Q: What surface of the target does this binder cover?

A: The target is a RelE/ParE family toxin of a type II toxin-antitoxin system from Synechococcales. The binder, a nanobody, covers a mostly helical face and the edge of a neighbouring strand. All structures and binding outcomes here are computed predictions, not measurements.

Q: The target sequence is: MTLPEVRFLPEALEELLETQRWYGMCEPALANDFAQTVASAVERIRHSPQSFPLIHGRIRRLVLSRFPYAIYFREQGAEILVIALHGRQDPRRWQRRS

The starting nanobody is: QVQLVESGGGLVQAGGSLRLSCAASGFTSPILYMAWYRQAPGKEREWVAAIYVPDGDTKYADSVKGRFTISRDNAKNTVYLQMNSLKPEDTAVYYCYVISSSIYWGQGTQVTVSA

Here is the predicted structure of the unmutated complex.
């Protein structure tokens, strides 16, 4: 069985890279710890997307370990679409993307 | 279809050198970030080195600074890891990691450094 492809919306990619770069202003190891944490989270999502709670409609949320951010995603056919990566803020910022 | 193919791994004596390659093909969106990670048996995967593609900025883990060099062939979408002064602690499966429209991992190439 082929695992689903995970695809990021452009806004989610921007959030990922901006956050990664922001941590890198503190120190390079922190930026790369964040990147690895996100990558590991995406693999967890890929393997068991339905193990994460629905928080709004078809959107599920994974809260990152050790960082105050979450990944917001939904299943879309044979792939998984990441719609946002950001802190626990006003949910209306990503609900329009769903 | 997107492919990442690592090569260049193998068995080498401590103090030796290896050059890893990761050839990226099938990408229809810009590649934004390329990196190497490694995983030793029973350990978590750890970051080694990275390039932020738009500006060419490179970063290294402290454990490899001065010994490893990451570089990119802009024309071929290929990233390299030149590993010098290898130590037994560098023994691991090395993985290519790319951010483009998604996050992509290569299949890994084994590097074994004997004393």
């Amino acid at each position: 069985m082929t695992l689903p492809e995970v695809r990021f919306l452009p806004e989610a990619l921007e959030e990922l890279l901006e956050t990664q770069r922001w941590y890198g202003m503190c120190e390079p190891a922190l930026a790369n710890d964040f990147a690895q944490t996100v990558a590991s989270a995406v693999e967890r999502i890929r393997h068991s997307p339905q193990s994460f709670p629905l928080i709004h409609g078809r959107i599920r949320r994974l809260v990152l370990s050790r960082f105050p951010y979450a990944i917001y995603f939904r299943e879309q056919g044979a792939e998984i679409l990441v719609i946002a990566l950001h802190g626990r803020q006003d949910p209306r910022r990503w609900q329009r993307r769903s | 279809q997107v492919q990442l193919v690592e090569s260049g791994g193998g068995l080498v004596q401590a103090g030796g050198s290896l050059r890893l390659s990761c050839a990226a093909s099938g990408f229809t969106s810009p590649i934004l970030y390329m990196a190497w990670y490694r995983q030793a048996p029973g350990k978590e995967r750890e970051w080694v080195a990275a390039i932020y593609v738009p500006d060419g900025d490179t970063k290294y883990a402290d454990s490899v600074k001065g010994r490893f060099t990451i570089s990119r062939d802009n024309a071929k979408n290929t990233v390299y890891l030149q590993m010098n002064s290898l130590k037994p602690e560098d023994t691991a499966v090395y993985y290519c990691y790319v951010i483009s429209s998604s996050i992509y991992w290569g299949q890994g190439t084994q590097v074994t450094v004997s004393a």

Numbering runs sequentially along each chain, without an antibody scheme. Each round mutates the running best, initially this nanobody. Does I103L, in CDR3, make it a better or a worse binder?

A: A better one, by prediction, and the mutation is kept. Leu103 packs against target Phe8, Ala39 and Val42, as isoleucine does, while binder Tyr33 gains a contact with target Gln20. Leucine branches farther from the backbone, which may suit this hydrophobic patch.

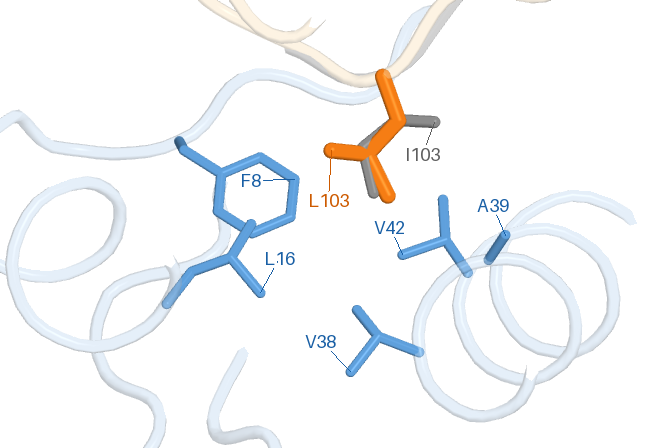
I103L, with the old side chain in gray, the new one in orange, and target Phe8, Leu16, Val38, Ala39 and Val42 in blue. Here and below, any dashes link polar atoms that lie close in one sampled model; the text follows the consensus of the predictions, so the two can differ.

Q: What happens to binding with Y33L, I99L and S102R?

A: Predicted binding gets far weaker, with no reliable placement of the nanobody. In the running best, Tyr33 touches target Leu17 and hydrogen-bonds to Gln20, Ile99 rests on target Leu16 and Leu17, and Ser102 hydrogen-bonds to the backbone of target Val6. Any of the three mutations could be responsible.

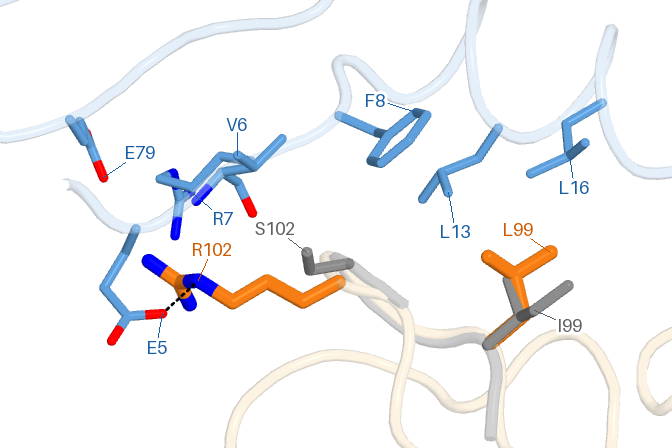
I99L and S102R, with target residues including Val6, Arg7, Phe8 and Leu16.

Q: Does L32R, in CDR1, compromise recognition of the target?

A: No, predicted recognition improves, and L32R joins I103L in the running best. Leu32 lies against target Leu13 and Leu17. Arg32 keeps the Leu17 contact and adds a salt bridge to target Glu14. Its long aliphatic stem and charged tip plausibly suit a spot where hydrophobic surface borders an acid.

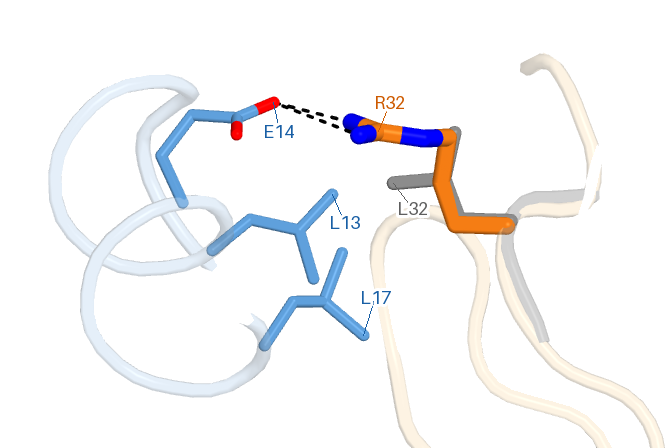
L32R beside target Leu13, Glu14 and Leu17.

Q: Do D57E, Y97N and L103Y loosen the binder's hold?

A: Yes, the modelled hold is greatly reduced. Glu57 preserves the salt bridge to target Arg21, and position 97 has no stable contact either way. Tyr103 keeps target Val38 and Ala39 but trades Phe8 and Val42 for Leu16. Binder Tyr37 and Ile99 lose target Gln36 and Leu16, respectively. Tyrosine may be too bulky here, though this round does not isolate it.

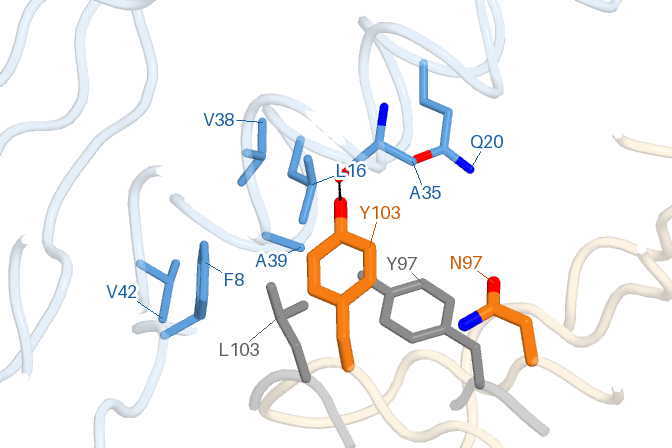
L103Y and Y97N, with target residues including Phe8, Leu16, Val38, Ala39 and Val42.

Q: Does Y33Q, in CDR1, sacrifice binding strength?

A: Yes, a great deal of predicted strength. Gln33 hydrogen-bonds to target Gln20, where the ring previously packed, but binder Tyr37, Ile99 and Leu103 lose their respective contacts with target Gln36, Leu16 and Ala39. The ring seems to help seat the wider interface.

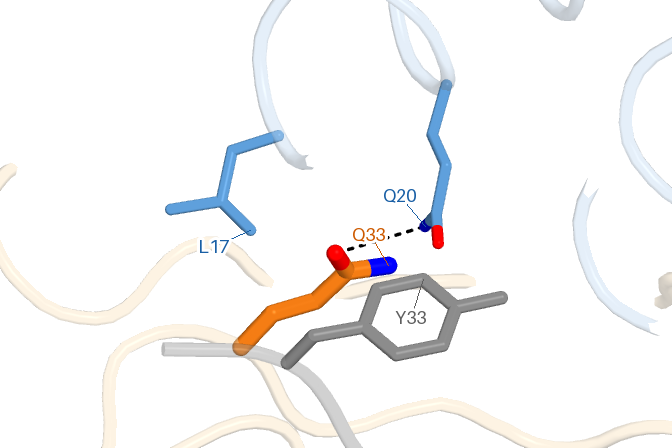
Y33Q beside target Leu17 and Gln20.

Q: Is the binder better or worse with Y52W, P54S and S101N?

A: Worse, in the prediction. In CDR2, Trp52 still leans on target Arg21 but lacks tyrosine's hydrogen bond to target Gln20. Ser54 only grazes Arg21, where proline has no steady contact. Asn101 keeps serine's backbone pairing with target Phe8. The missing hydrogen bond is one possible cause.

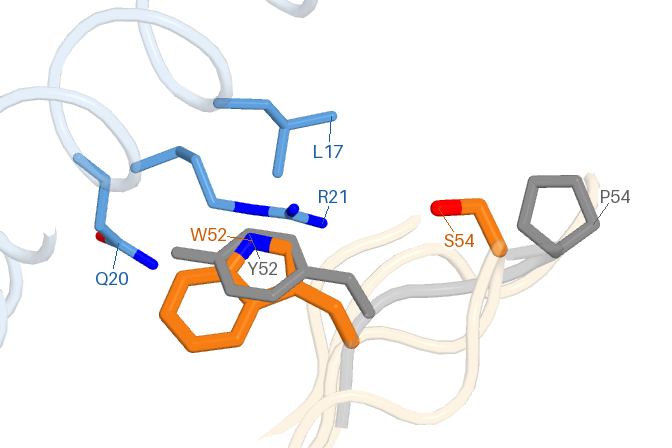
Y52W and P54S near target Leu17, Gln20 and Arg21.

Q: What does D57Q, in CDR2, do to binding?

A: Computed binding becomes much weaker. Asp57 forms a salt bridge with target Arg21, which neutral Gln57 hardly reaches. Farther off, binder Ile99 loses target Leu16, and Leu103 loses target Ala39. The charge pair probably helps anchor the loop.

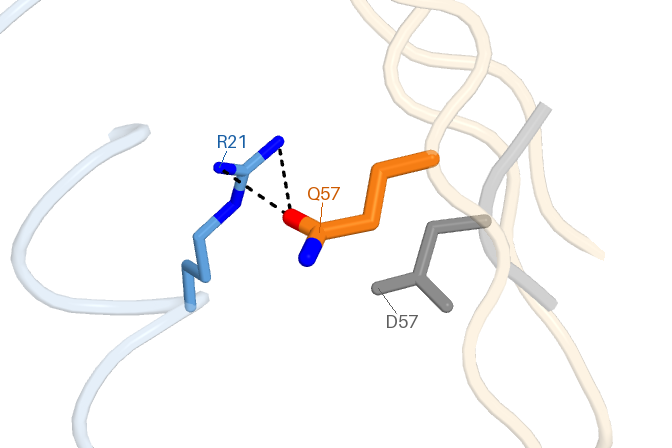
D57Q next to target Arg21.

Q: Do R32T, D55T and S100D impair recognition?

A: Yes, predicted recognition suffers severely, and no dependable complex emerges. The threonines remove the charges behind two salt bridges, Arg32 to target Glu14 and Asp55 to target Arg21. Asp100 puts a charge where serine brushes hydrophobic target Leu13. Each could hurt, but their effects cannot be separated.

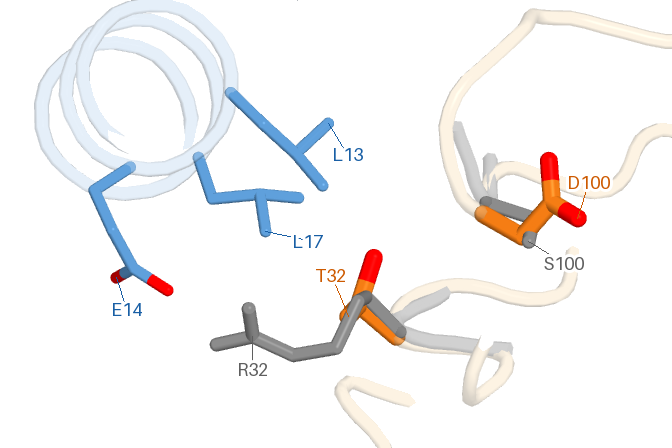
R32T and S100D laid onto the earlier design's pose, with target Leu13, Glu14 and Leu17.

Q: Is the hold on the target reduced by Y52Q, S101F and L103F?

A: Yes, the expected hold is far poorer, and the binding position is uncertain. Beforehand, Tyr52 engages target Gln20 and Arg21, Ser101 pairs with the backbone of target Phe8, and Leu103 sits among target Phe8, Val38, Ala39 and Val42. Losing a ring in CDR2 or crowding two into CDR3 might explain it.

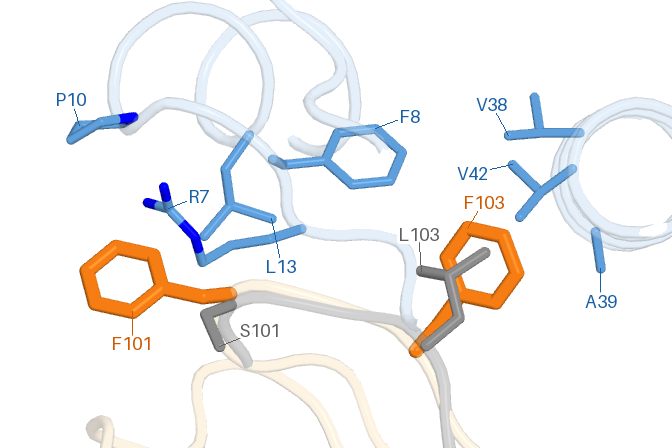
L103F and S101F, with target residues including Arg7, Phe8, Ala39 and Val42.

Q: Do R32T, Y52M and L103G cost binding strength?

A: Yes, predicted strength falls sharply, with no trustworthy arrangement to inspect. The mutations remove the charge facing target Glu14, the ring against target Arg21 and the side chain in the target's Phe8 patch. Glycine may also loosen CDR3, but no single cause is established.

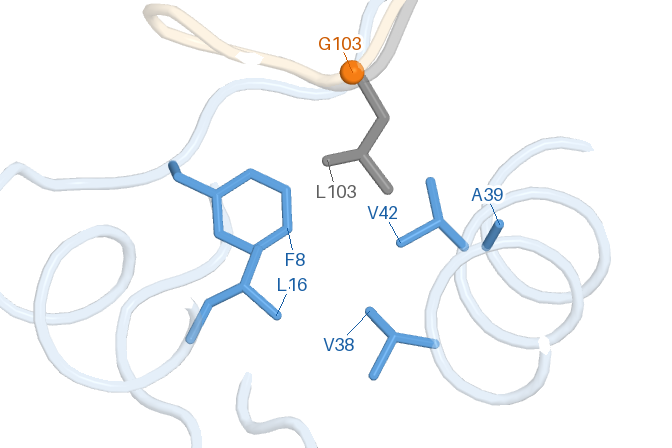
L103G laid onto the earlier design's pose, with target Phe8, Leu16, Val38, Ala39 and Val42.

Q: Do R32H, I99M and S100F give a better or a worse binder?

A: A far worse one, as modelled, with no convincing docking. Histidine is shorter than arginine and mostly neutral, so probably a poor partner for target Glu14. Methionine replaces a branched side chain on target Leu16 and Leu17, and phenylalanine adds bulk near target Leu13. Their shares of the loss are unknown.

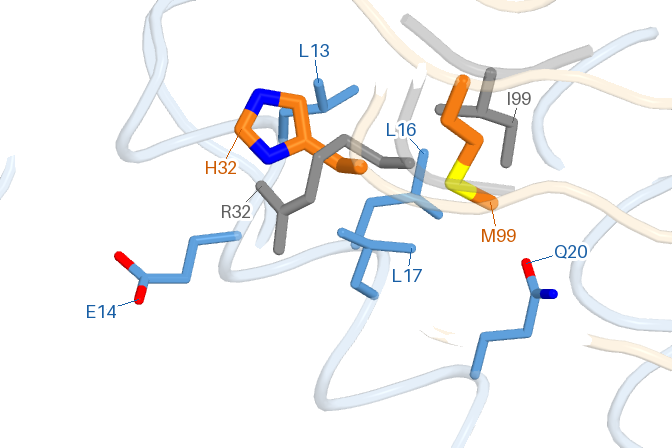
I99M and R32H, with target Leu13, Glu14, Leu16, Leu17 and Gln20.

Q: How does binding respond to R32L, D57E and L103I?

A: It is predicted to weaken greatly. Leu32 returns to target Leu13 and Leu17 without the Glu14 salt bridge, and Ile103 touches target Phe8 and Val42 but loses Val38 and Ala39. Glu57 still pairs with target Arg21. This is the starting nanobody plus D57E, so undoing both earlier gains is a likely explanation.

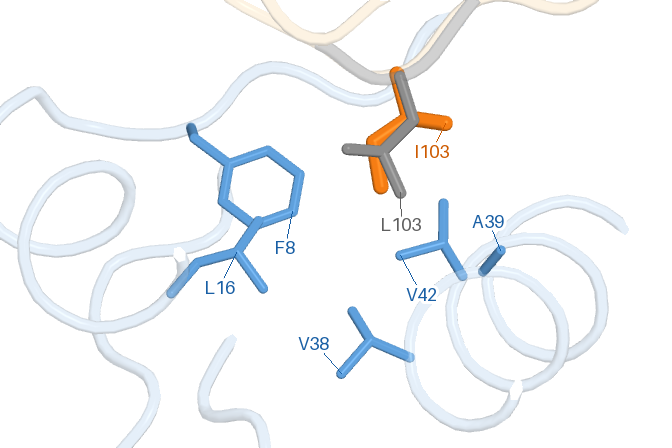
L103I among target Phe8, Leu16, Val38, Ala39 and Val42.

Q: Does Y52W alone compromise recognition?

A: Yes, computed recognition declines. Trp52 lies against target Gln20 and Arg21 but lacks tyrosine's hydrogen bond to Gln20. Target Ala39 also exchanges its contact with binder Leu103 for one with Trp105. The larger ring may shift how the nanobody sits.

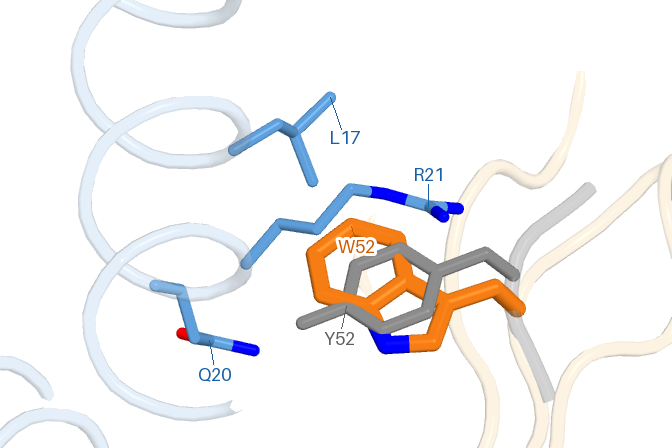
Y52W beside target Leu17, Gln20 and Arg21.

Q: Do D55Q, D57Q and S100M weaken the hold?

A: Yes, the predicted hold is reduced. Both salt bridges to target Arg21 disappear, while Met100, like serine, only skims target Leu13. Binder Tyr97 gains target Ala39, and Arg45 loses its backbone hydrogen bond to target Gln36. The lost charges probably matter, though the contacts do not clearly explain why the drop is smaller than with D57Q alone.

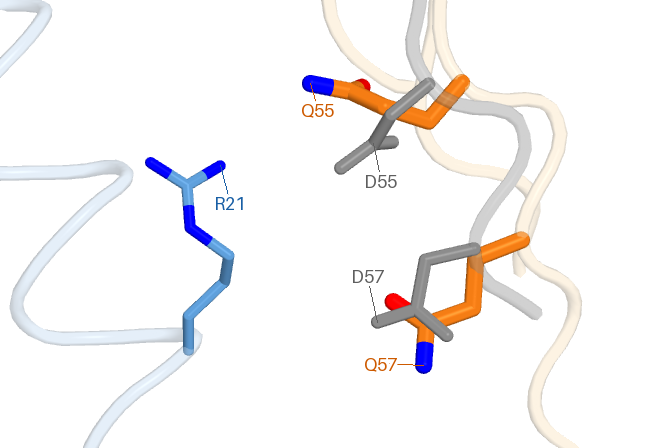
D55Q and D57Q around target Arg21.

Q: Is binding strength sacrificed with Y52L?

A: Yes, modelled strength drops steeply, and the nanobody finds no well-defined placement. Leucine offers neither tyrosine's flat ring for target Arg21 nor its hydroxyl for target Gln20, suggesting that hydrophobicity alone is insufficient here.

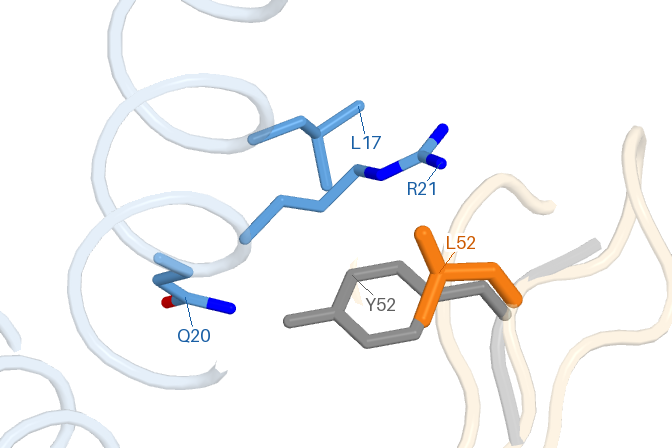
Y52L with target Leu17, Gln20 and Arg21.

Q: And Y52A: a better binder or a worse one?

A: Far worse, by prediction. Ala52 keeps neither of tyrosine's target contacts, and binder Asp57 loses its salt bridge to target Arg21. The ring may help position that arginine, which would fit tryptophan costing less than leucine or alanine.

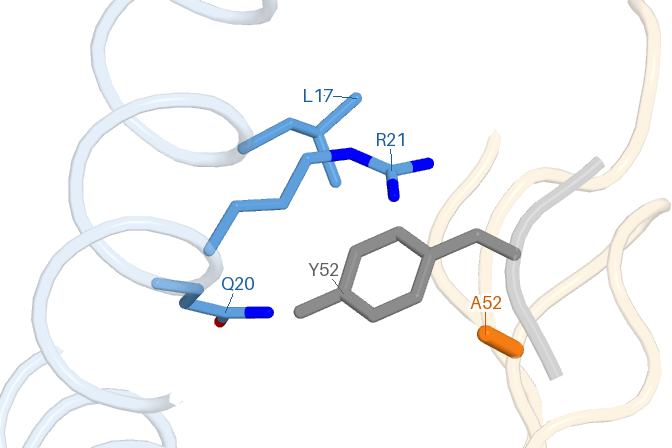
Y52A near target Leu17, Gln20 and Arg21.

Q: What happens if the mutation is I99F, in CDR3?

A: Expected binding gets much weaker, and the bound arrangement is unresolved. Ile99 nestles against target Leu16 and Leu17. Phenylalanine is hydrophobic too, so its larger, rigid shape is the likely problem.

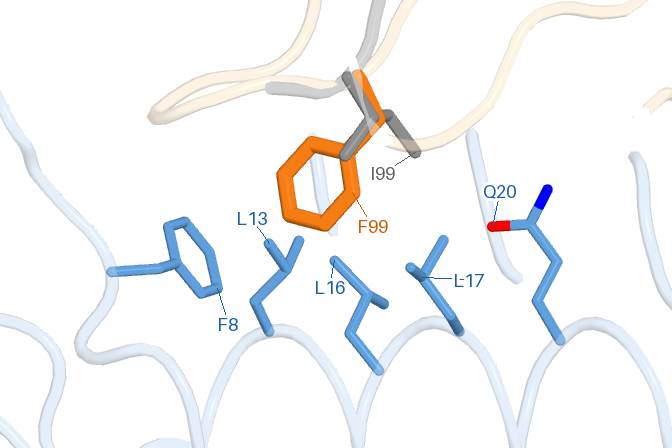
I99F with target Phe8, Leu13, Leu16, Leu17 and Gln20.

Q: Do V53T, P54R and D55E, all in CDR2, compromise recognition?

A: No, predicted recognition improves, and all three enter the running best. Position 53 has no steady target contact before or after. Arg54 forms a salt bridge to target Glu14, where proline has no lasting partner. Glu55 keeps aspartate's salt bridge to target Arg21 and also packs against it. These additions plausibly help, but no mutation can be credited alone.

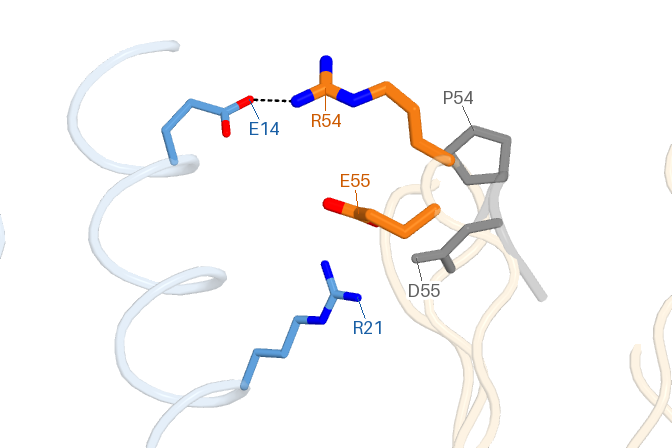
D55E and P54R with target Glu14 and Arg21.

Q: Which design is best overall?

A: The one carrying L32R, V53T, P54R, D55E and I103L. It is predicted to bind far better than the start, with a confidently modelled interface.

Its sequence is: QVQLVESGGGLVQAGGSLRLSCAASGFTSPIRYMAWYRQAPGKEREWVAAIYTREGDTKYADSVKGRFTISRDNAKNTVYLQMNSLKPEDTAVYYCYVISSSLYWGQGTQVTVSA

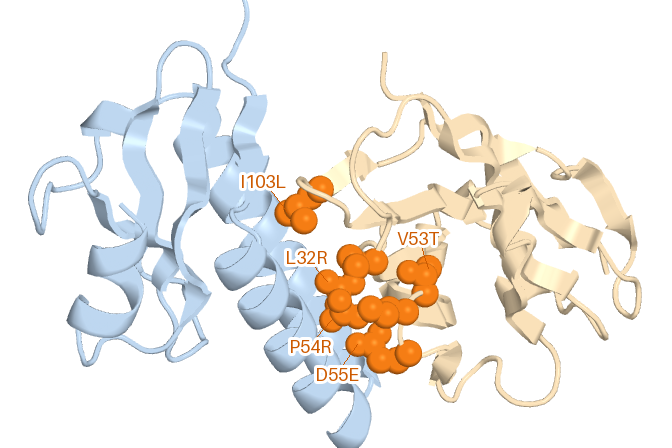
The whole final complex, with the target pale blue, the binder pale orange and side chains that differ from the start as orange spheres.

Q: What does this target want from a binder?

A: The predictions favor closely fitted hydrophobic contacts alongside complementary charges. In CDR3, that means Leu103 against target Phe8, Val38, Ala39 and Val42, and Ile99 against target Leu16 and Leu17. Binder Ser101 and Ser102 hydrogen-bond to the backbone of the target's strand at Phe8 and Val6.

They also favor arginines at binder positions 32 and 54 facing target Glu14, and acids at 55 and 57 facing target Arg21. The evidence is most direct for 32 and 57, where single mutations isolate the effect. Tyrosine is preferred at 33, against target Gln20, and at 52, against target Arg21. Tyr52 shows no hydrogen bond to Gln20 in the best design, so its ring may matter more than its hydroxyl.

Framework Tyr37 and Arg45 meet target Gln36, and Trp47 meets target Pro28 and Asn32, though no round tests alternatives there.

The predictions argue against replacing Tyr33 or Tyr52, neutralizing Asp57 or putting phenylalanine at 99. Aromatics and glycine at 103 also look unfavorable, but appear only alongside other mutations.